The target was a TonB C-terminal domain-containing protein from Myroides, shown here as what may be a single domain: MNTKFFTLVALLLVASFSYAQDKTVIPKHTPKPATVCARSNIDTLEFTHNKEFRPAQCRIEAHQLSVALTKHFYQAFPERALKDDINVVFELQIEADGTVSSVSILRSQLKSEENDKLRELVSTVTSDNWIPASYKGNKISSSHTLPVILLAKVNDI

The starting design was an 86-residue minibinder: SEEELEEKVKEALERIEDPIVYSDGDDYIRIQSPDGRYFVIVFRDLNGKYRLMIRSGGLAIVPPIEISEDLARRLLEILREYAESQ

Predicted structure:
Amino acid sequence: MNTKFFTLVALLLVASFSYAQDKTVIPKHTPKPATVCARSNIDTLEFTHNKEFRPAQCRIEAHQLSVALTKHFYQAFPERALKDDINVVFELQIEADGTVSSVSILRSQLKSEENDKLRELVSTVTSDNWIPASYKGNKISSSHTLPVILLAKVNDI
Amino acid sequence: SEEELEEKVKEALERIEDPIVYSDGDDYIRIQSPDGRYFVIVFRDLNGKYRLMIRSGGLAIVPPIEISEDLARRLLEILREYAESQ
């Protein structure tokens, strides 16, 4: 085994260890705001039945969001022709002021680079269209699950 | 309770007219109205956790919650049987 191969293997092992630590080693803080009375990170069903809690809401209707995201997706990937409608589920952090501070993928039928672009697109398209969650009339940060359908591109009938 | 969630799924499916079924493998099923305002979705996320969500006309009847694997398997079967009956 030559020296270059051993050095490469050692670097890969270090990189693998770093990747295994990604959840614990975030370069910048991505805080989930601690709220004294809110249970936004425990049992959302109980919060939904609590009259004092309102989850975050997007002002864009589901079909309109699908159309907008699909349009921007094809603008970013003009060679891509989806044969079937594609399911993607996002998780967004919606801050108390309605801004989107982070987006992650919970599930997707797309490739990594396409998902990277979609995270950016969903933030951009929904910008200024979030009603933040509230508890006892006070706006709070929350995580929001957003399932989306990207529409297939049919060239002809 | 899990029985309550199962009943909410069955009730939501009865309210969906002209249903559209989306599926991916055996651990993602979404059944929705054509306009997407009414839907039931059960799926396994990338971390292996099962989630349920139910929307009705823009209202979250069941917000996106984590459910047990046993409940998820039963709900996925209910959604599959519903889809096959359409």
């Amino acid at each position: 085994m030559n020296t270059k191969f051993f050095t490469l293997v050692a670097l890969l092992l270090v990189a693998s260890f770093s990747y295994a630590q990604d959840k614990t080693v975030i370069p910048k803080h991505t805080p989930k705001p601690a709220t004294v009375c809110a249970r936004s990170n425990i049992d959302t069903l109980e919060f939904t039945h609590n009259k004092e809690f309102r989850p975050a809401q997007c002002r864009i209707e589901a079909h309109q969001l699908s159309v907008a995201l699909t349009k921007h997706f094809y603008q970013a990937f003009p060679e891509r022709a989806l044969k079937d409608d594609i399911n993607v589920v996002f998780e967004l952090q919606i801050e108390a002021d309605g801004t989107v501070s982070s987006v992650s993928i919970l599930r997707s039928q797309l490739k990594s680079e396409e998902n990277d672009k979609l995270r950016e697109l969903v933030s951009t398209v929904t910008s200024d269209n979030w009603i933040p969650a509230s508890y006892k009339g006070n706006k709070i940060s929350s995580s929001h699950t957003l399932p989306v359908i990207l529409l297939a591109k049919v060239n002809d009938i | 309770s899990e029985e309550e969630l199962e009943e909410k799924v069955k009730e939501a499916l009865e309210r969906i007219e002209d249903p559209i079924v989306y599926s991916d493998g055996d651990d993602y099923i979404r059944i929705q109205s054509p306009d997407g305002r009414y839907f039931v979705i059960v799926f396994r996320d990338l971390n292996g956790k099962y989630r349920l969500m139910i929307r009705s006309g823009g209202l979250a009847i069941v917000p996106p919650i984590e459910i047990s694997e046993d409940l998820a398997r039963r709900l996925l079967e209910i959604l599959r049987e519903y889809a096959e009956s359409q």

The site lay largely on the target's strands, taking in Asn87, Val89, Ile105 to Arg107 and Thr145 to Ile149, with a helix bearing Thr44 and Leu45 nearby. The binder met it mostly with its own strands and the adjoining loops. Every structure and outcome here was computed, and none came from an assay. Each variant was built on the running best and compared with it.

We begin with F43L, which left predicted affinity about the same. On the binder's third strand, Phe43 had rested against the target's Val89, Leu106 and Arg107. Leucine kept only Val89, but the binder also sat differently, which may have made up for the smaller side chain. The starting design remained the running best.

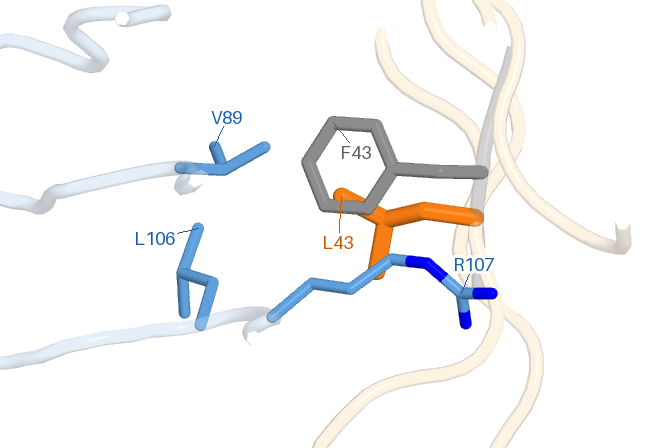
F43L beside the target's Val89, Leu106 and Arg107, with the old side chain in gray, the new one in orange and target residues in blue. In every panel, a dashed line is a polar contact in that particular model; a bond that most other predictions lack is treated as absent in the text.

The variant D45F/P64H was predicted to destabilize the complex severely. The binder's Asp45, on the third strand, had lain against the target's Leu106, and its loop residue Pro64 against the target's Thr145. With bulky rings at both positions, no reliable binding arrangement emerged. Either could have caused crowding, and neither was kept.

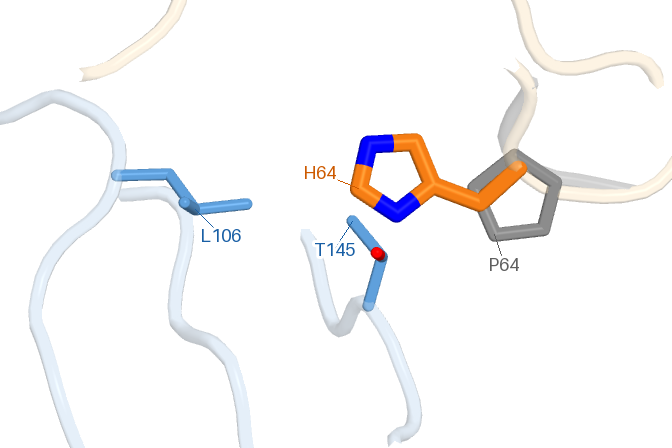
P64H laid onto the earlier pose, with the target's Leu106 and Thr145.

With P64A, predicted affinity increased. Alanine touched the target's Thr145 just as proline had, and the binder moved somewhat, so the contacts alone did not explain the gain. Perhaps a small residue without proline's ring let the loop settle more comfortably. This variant became the running best.

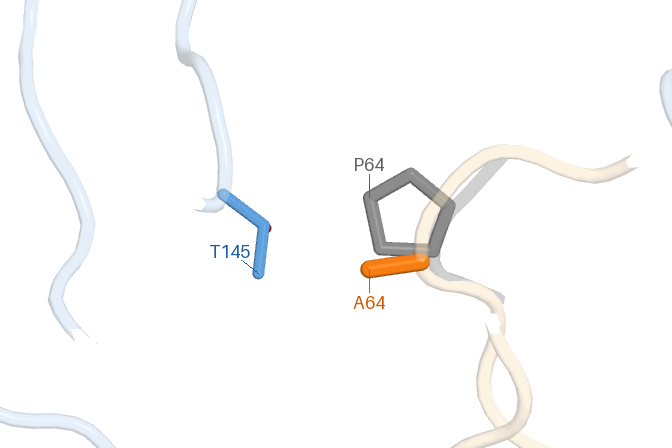
P64A near the target's Thr145, with the old binder laid onto the new pose.

N47D was computed to be unfavorable. Neither asparagine nor aspartate at this binder loop position made lasting contact with the target, although the pose shifted. The added charge may have acted indirectly, but the contacts offered no explanation. Asn47 stayed.

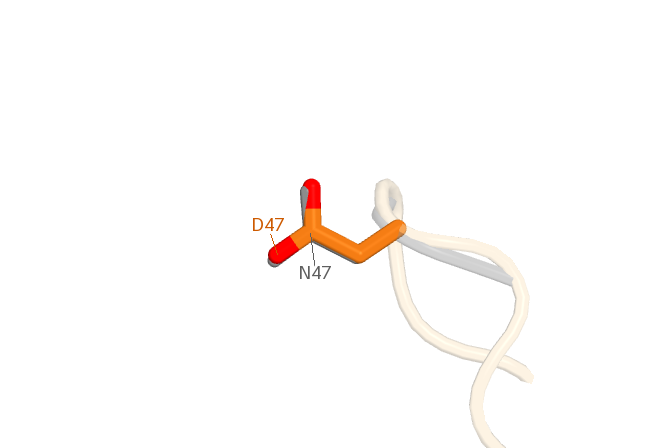
N47D with the old binder laid onto the new pose and no target residue close enough to draw.

For D24S/D27K, predicted affinity was far lower. The binder's Asp24 and Asp27, on its first and second strands, had each formed a salt bridge and a backbone hydrogen bond with the target's Arg107, and Asp24 also touched the target's Gln109. The variant could not be placed on the target with confidence and was dropped. Removing both negative charges and putting a lysine beside an arginine was a plausible cause, though the pair could not tell us which mutation mattered more.

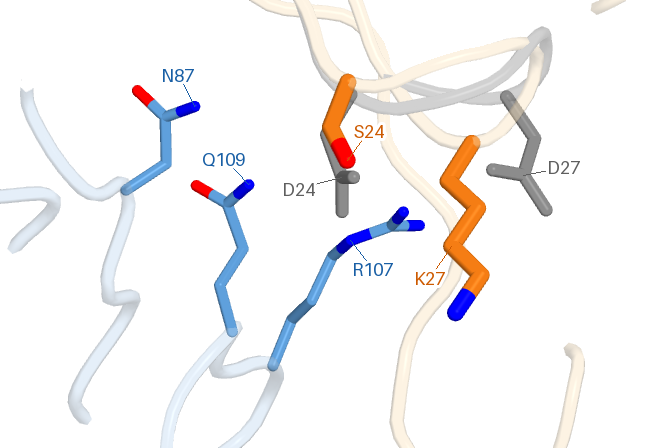
D24S/D27K laid onto the earlier pose, with the target's Asn87, Arg107 and Gln109.

D24N, on its own, was predicted to diminish binding sharply. Asparagine has nearly the shape of aspartate and can still form hydrogen bonds, but it cannot make the salt bridge to the target's Arg107. Again no dependable pose was found. The likely lesson was that the charge itself mattered at binder position 24, and Asp24 was retained.

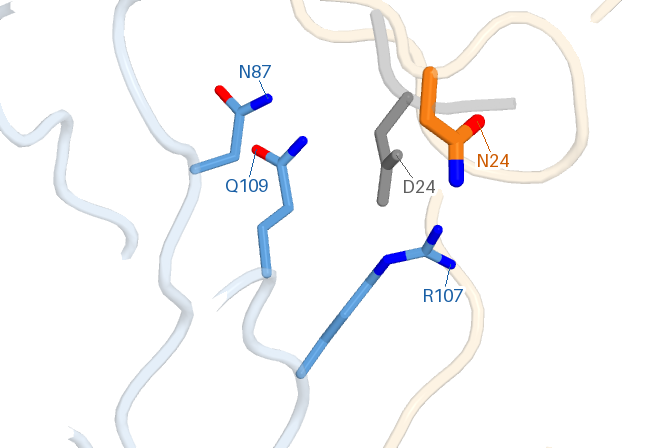
D24N laid onto the earlier pose, with the target's Asn87, Arg107 and Gln109.

Next came D45E, with essentially no change in predicted affinity. The longer acid still leaned on the target's Leu106. As the pose adjusted, the binder's Leu46 traded the target's Ile105 for Arg107, and the binder's Arg51 lost touch with Leu106. Either acid seemed acceptable here, and the running best kept its aspartate.

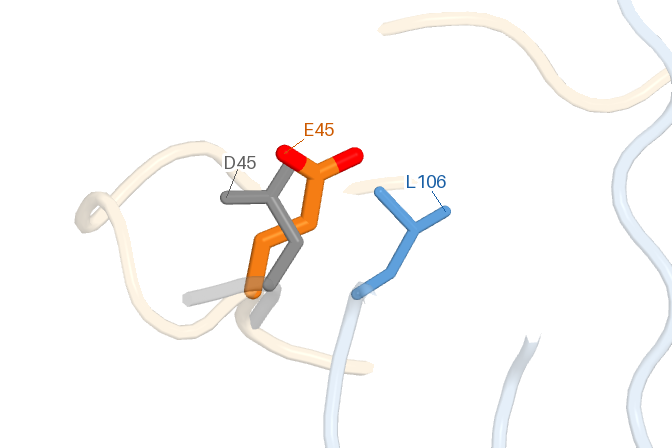
D45E beside the target's Leu106, with the old binder laid onto the new pose.

E11P/Y28Q was computed to be strongly unfavorable. Glu11, in the binder's first helix, had no persistent target contact, but proline there could disrupt the helix. Tyr28, on the binder's second strand, had hydrogen-bonded to the target's Asn87 and packed against both Asn87 and Arg107, offering a flat surface that glutamine lacks. No convincing pose remained. Damage to the fold, loss of the ring or both could have been responsible, and the variant was set aside.

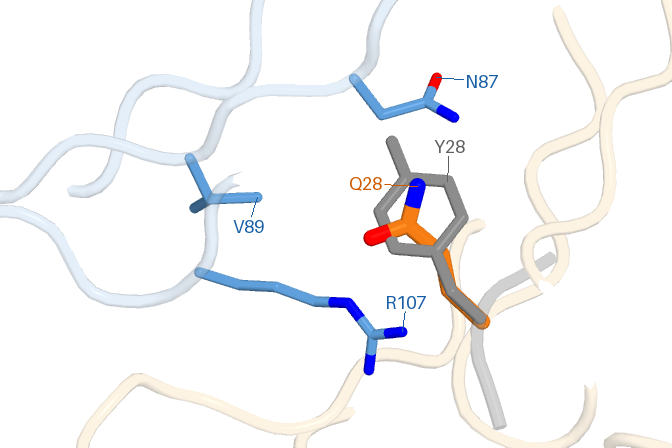
Y28Q laid onto the earlier pose, with the target's Asn87, Val89 and Arg107.

R44Y was predicted neither to boost nor to diminish binding. The binder's Arg44, on the third strand, had made a backbone hydrogen bond to the target's Arg107, and tyrosine preserved it through a shift in pose. A main-chain bond can survive a very different side chain, which probably explained the tolerance. The running best was unchanged.

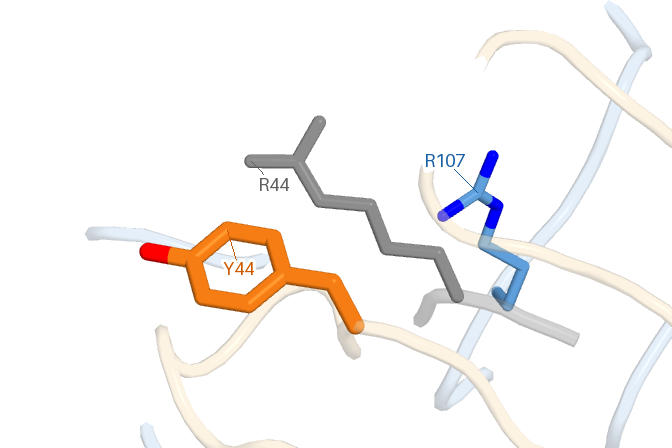
R44Y beside the target's Arg107.

Predicted affinity also held level with M53L. On the binder's fourth strand, methionine and leucine both lay against the target's Pro147, though the pose moved. One flexible or branched aliphatic side chain apparently served as well as the other, and Met53 stayed in place.

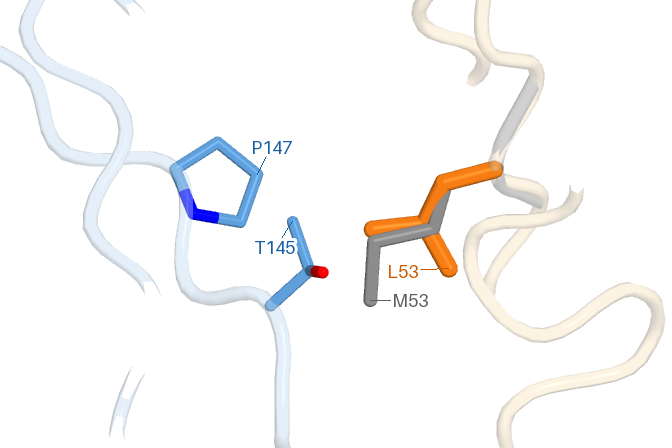
M53L near the target's Thr145 and Pro147, with the old binder laid onto the new pose.

The mutation L46D was predicted to stabilize the complex. In the loop after the binder's third strand, Leu46 had packed against the target's Ile105 and Leu106, with a backbone-to-backbone hydrogen bond to Leu106. Aspartate kept that bond and the Leu106 packing, exchanged Ile105 for Arg107, and added a hydrogen bond to the backbone of the target's Ser108. This edge of the site seemed to suit a short hydrogen-bond acceptor, perhaps helped by the nearby positive charge.

The binder also shifted. Its Leu5, Arg30 and Ala60 picked up the target's Leu45, Pro147 and Pro55, respectively, while its Tyr22 let go of the target's Asp85 and its Asp24 stopped packing on Gln109. The gain may therefore not have been purely local. Asp46 joined Ala64 in the running best.

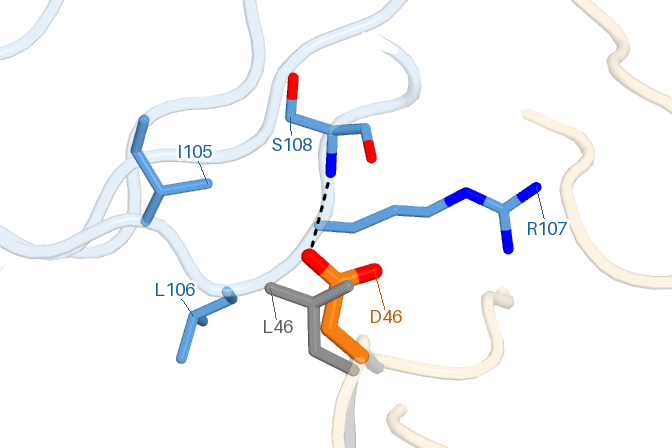
L46D among the target's Ile105, Leu106, Arg107 and Ser108, with the old binder laid onto the new pose.

With F43I, predicted affinity decreased steeply. Isoleucine still reached the target's Val89 and Arg107 but lost Leu106. In the shifted pose, the binder's Asp27 lost its backbone hydrogen bond to Arg107, and its Phe39 came away from the target's Pro147. Leucine had been tolerated here, albeit in an earlier design, so losing the ring was probably not the whole story. Isoleucine branches close to the backbone, and that shape may have fitted poorly. Phe43 was kept.

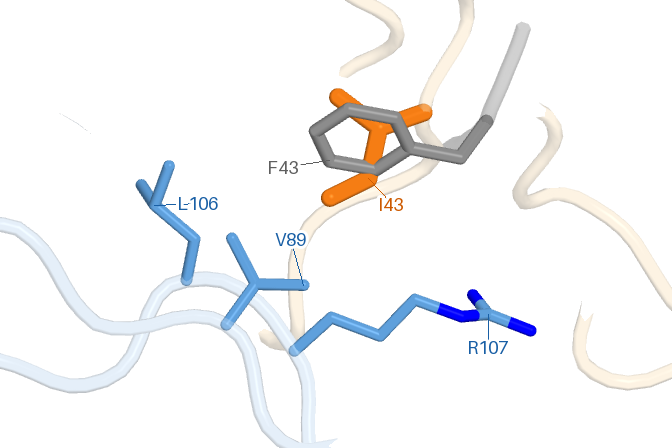
F43I beside the target's Val89, Leu106 and Arg107.

For I41L/M53Y, predicted affinity was higher. Ile41, on the binder's third strand, had only grazed the target's Val89 and Pro147, whereas leucine settled against Pro147. The binder's Met53 had by then been resting on the target's Thr145. Tyrosine covered both Thr145 and Pro147 and hydrogen-bonded to the backbone of Thr145. Aromatic rings often pack well on proline, and the hydroxyl offered something neither methionine nor leucine could. Still, neither mutation was tested alone, so the credit belonged to the pair, and both entered the running best.

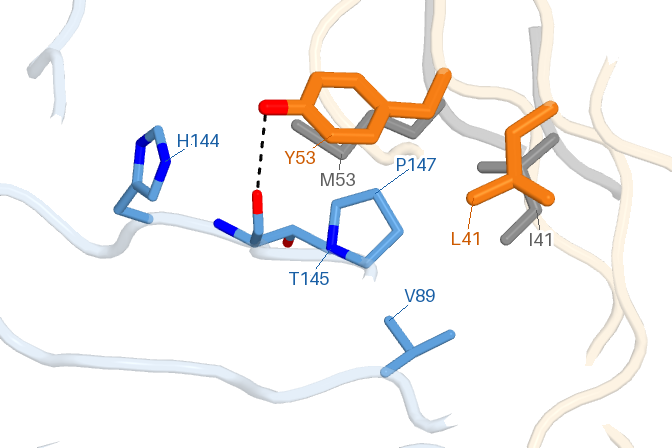
I41L/M53Y near the target's Val89, His144, Thr145 and Pro147.

P63Q was predicted to diminish binding. The binder's loop residue Pro63 had sat against Thr44 and Thr48 on the target's helix. Glutamine instead touched and hydrogen-bonded to the target's Ser143, and the binder's Ala64 gained a backbone hydrogen bond to Thr145. But the binder moved, its Asp24 losing a hydrogen bond to the target's Gln109 and its Ala60 leaving Pro55. The new bonds apparently did not repay these losses, and Pro63 remained.

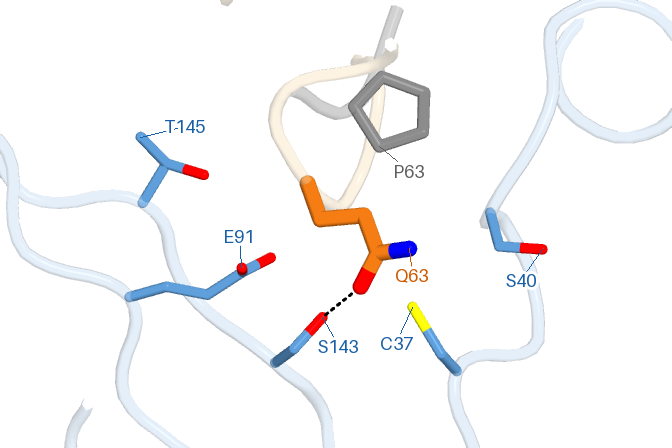
P63Q with the old binder laid onto the new pose, near target residues including Ser40, Ser143 and Thr145.

R55H lowered predicted affinity. Arg55, on the binder's fourth strand, had only brushed the target's Pro55, Ala56, Gln57 and His144. The shorter histidine held no stable contact, while the pose shifted and the binder's Asp24 regained its packing on the target's Gln109. Arginine's reach or charge may have helped, though such faint contacts made a thin explanation. The mutation was not adopted.

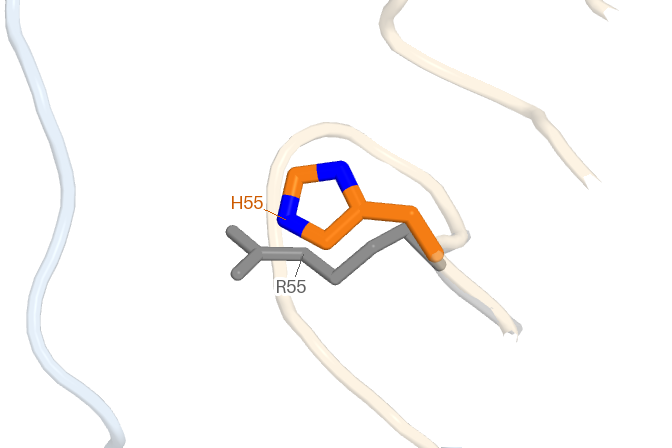
R55H with the old binder laid onto the new pose and no target residue near enough to draw.

The best design overall was thus I41L/L46D/M53Y/P64A, with a confidently modelled interface and a predicted affinity far higher than the start's: SEEELEEKVKEALERIEDPIVYSDGDDYIRIQSPDGRYFVLVFRDDNGKYRLYIRSGGLAIVPAIEISEDLARRLLEILREYAESQ

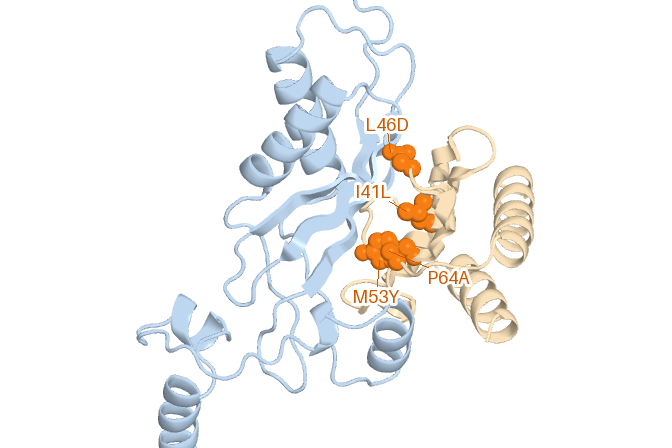
The whole final complex, with the target in pale blue, the binder in pale orange and the side chains that differ from the start as orange spheres.

So what did this target want? The predictions favored negative charge around its Arg107, most clearly at binder position 24, with Asp27 sharing that partner but never tested alone. They favored aspartate at binder position 46, reaching the backbone of the target's Ser108, and phenylalanine at 43 across the target's Val89, Leu106 and Arg107, though leucine was tolerated. The binder's Tyr28 lay on the target's Asn87 and Arg107, with its own contribution unresolved.

Around the target's Thr145 and Pro147, the predictions favored the binder's Leu41 and Tyr53 together, and a small alanine at 64. They also preferred the binder's Pro63 against the target's helix and its long Arg55 at the rim. Binder position 44 accepted tyrosine, and 45 either acid.

The changes to avoid, by these predictions, were neutralizing the binder's Asp24 and placing isoleucine at 43, and to a lesser degree aspartate at 47, histidine at 55 or glutamine at 63. D45F/P64H and E11P/Y28Q were strongly disfavored as pairs, with the blame within each left open.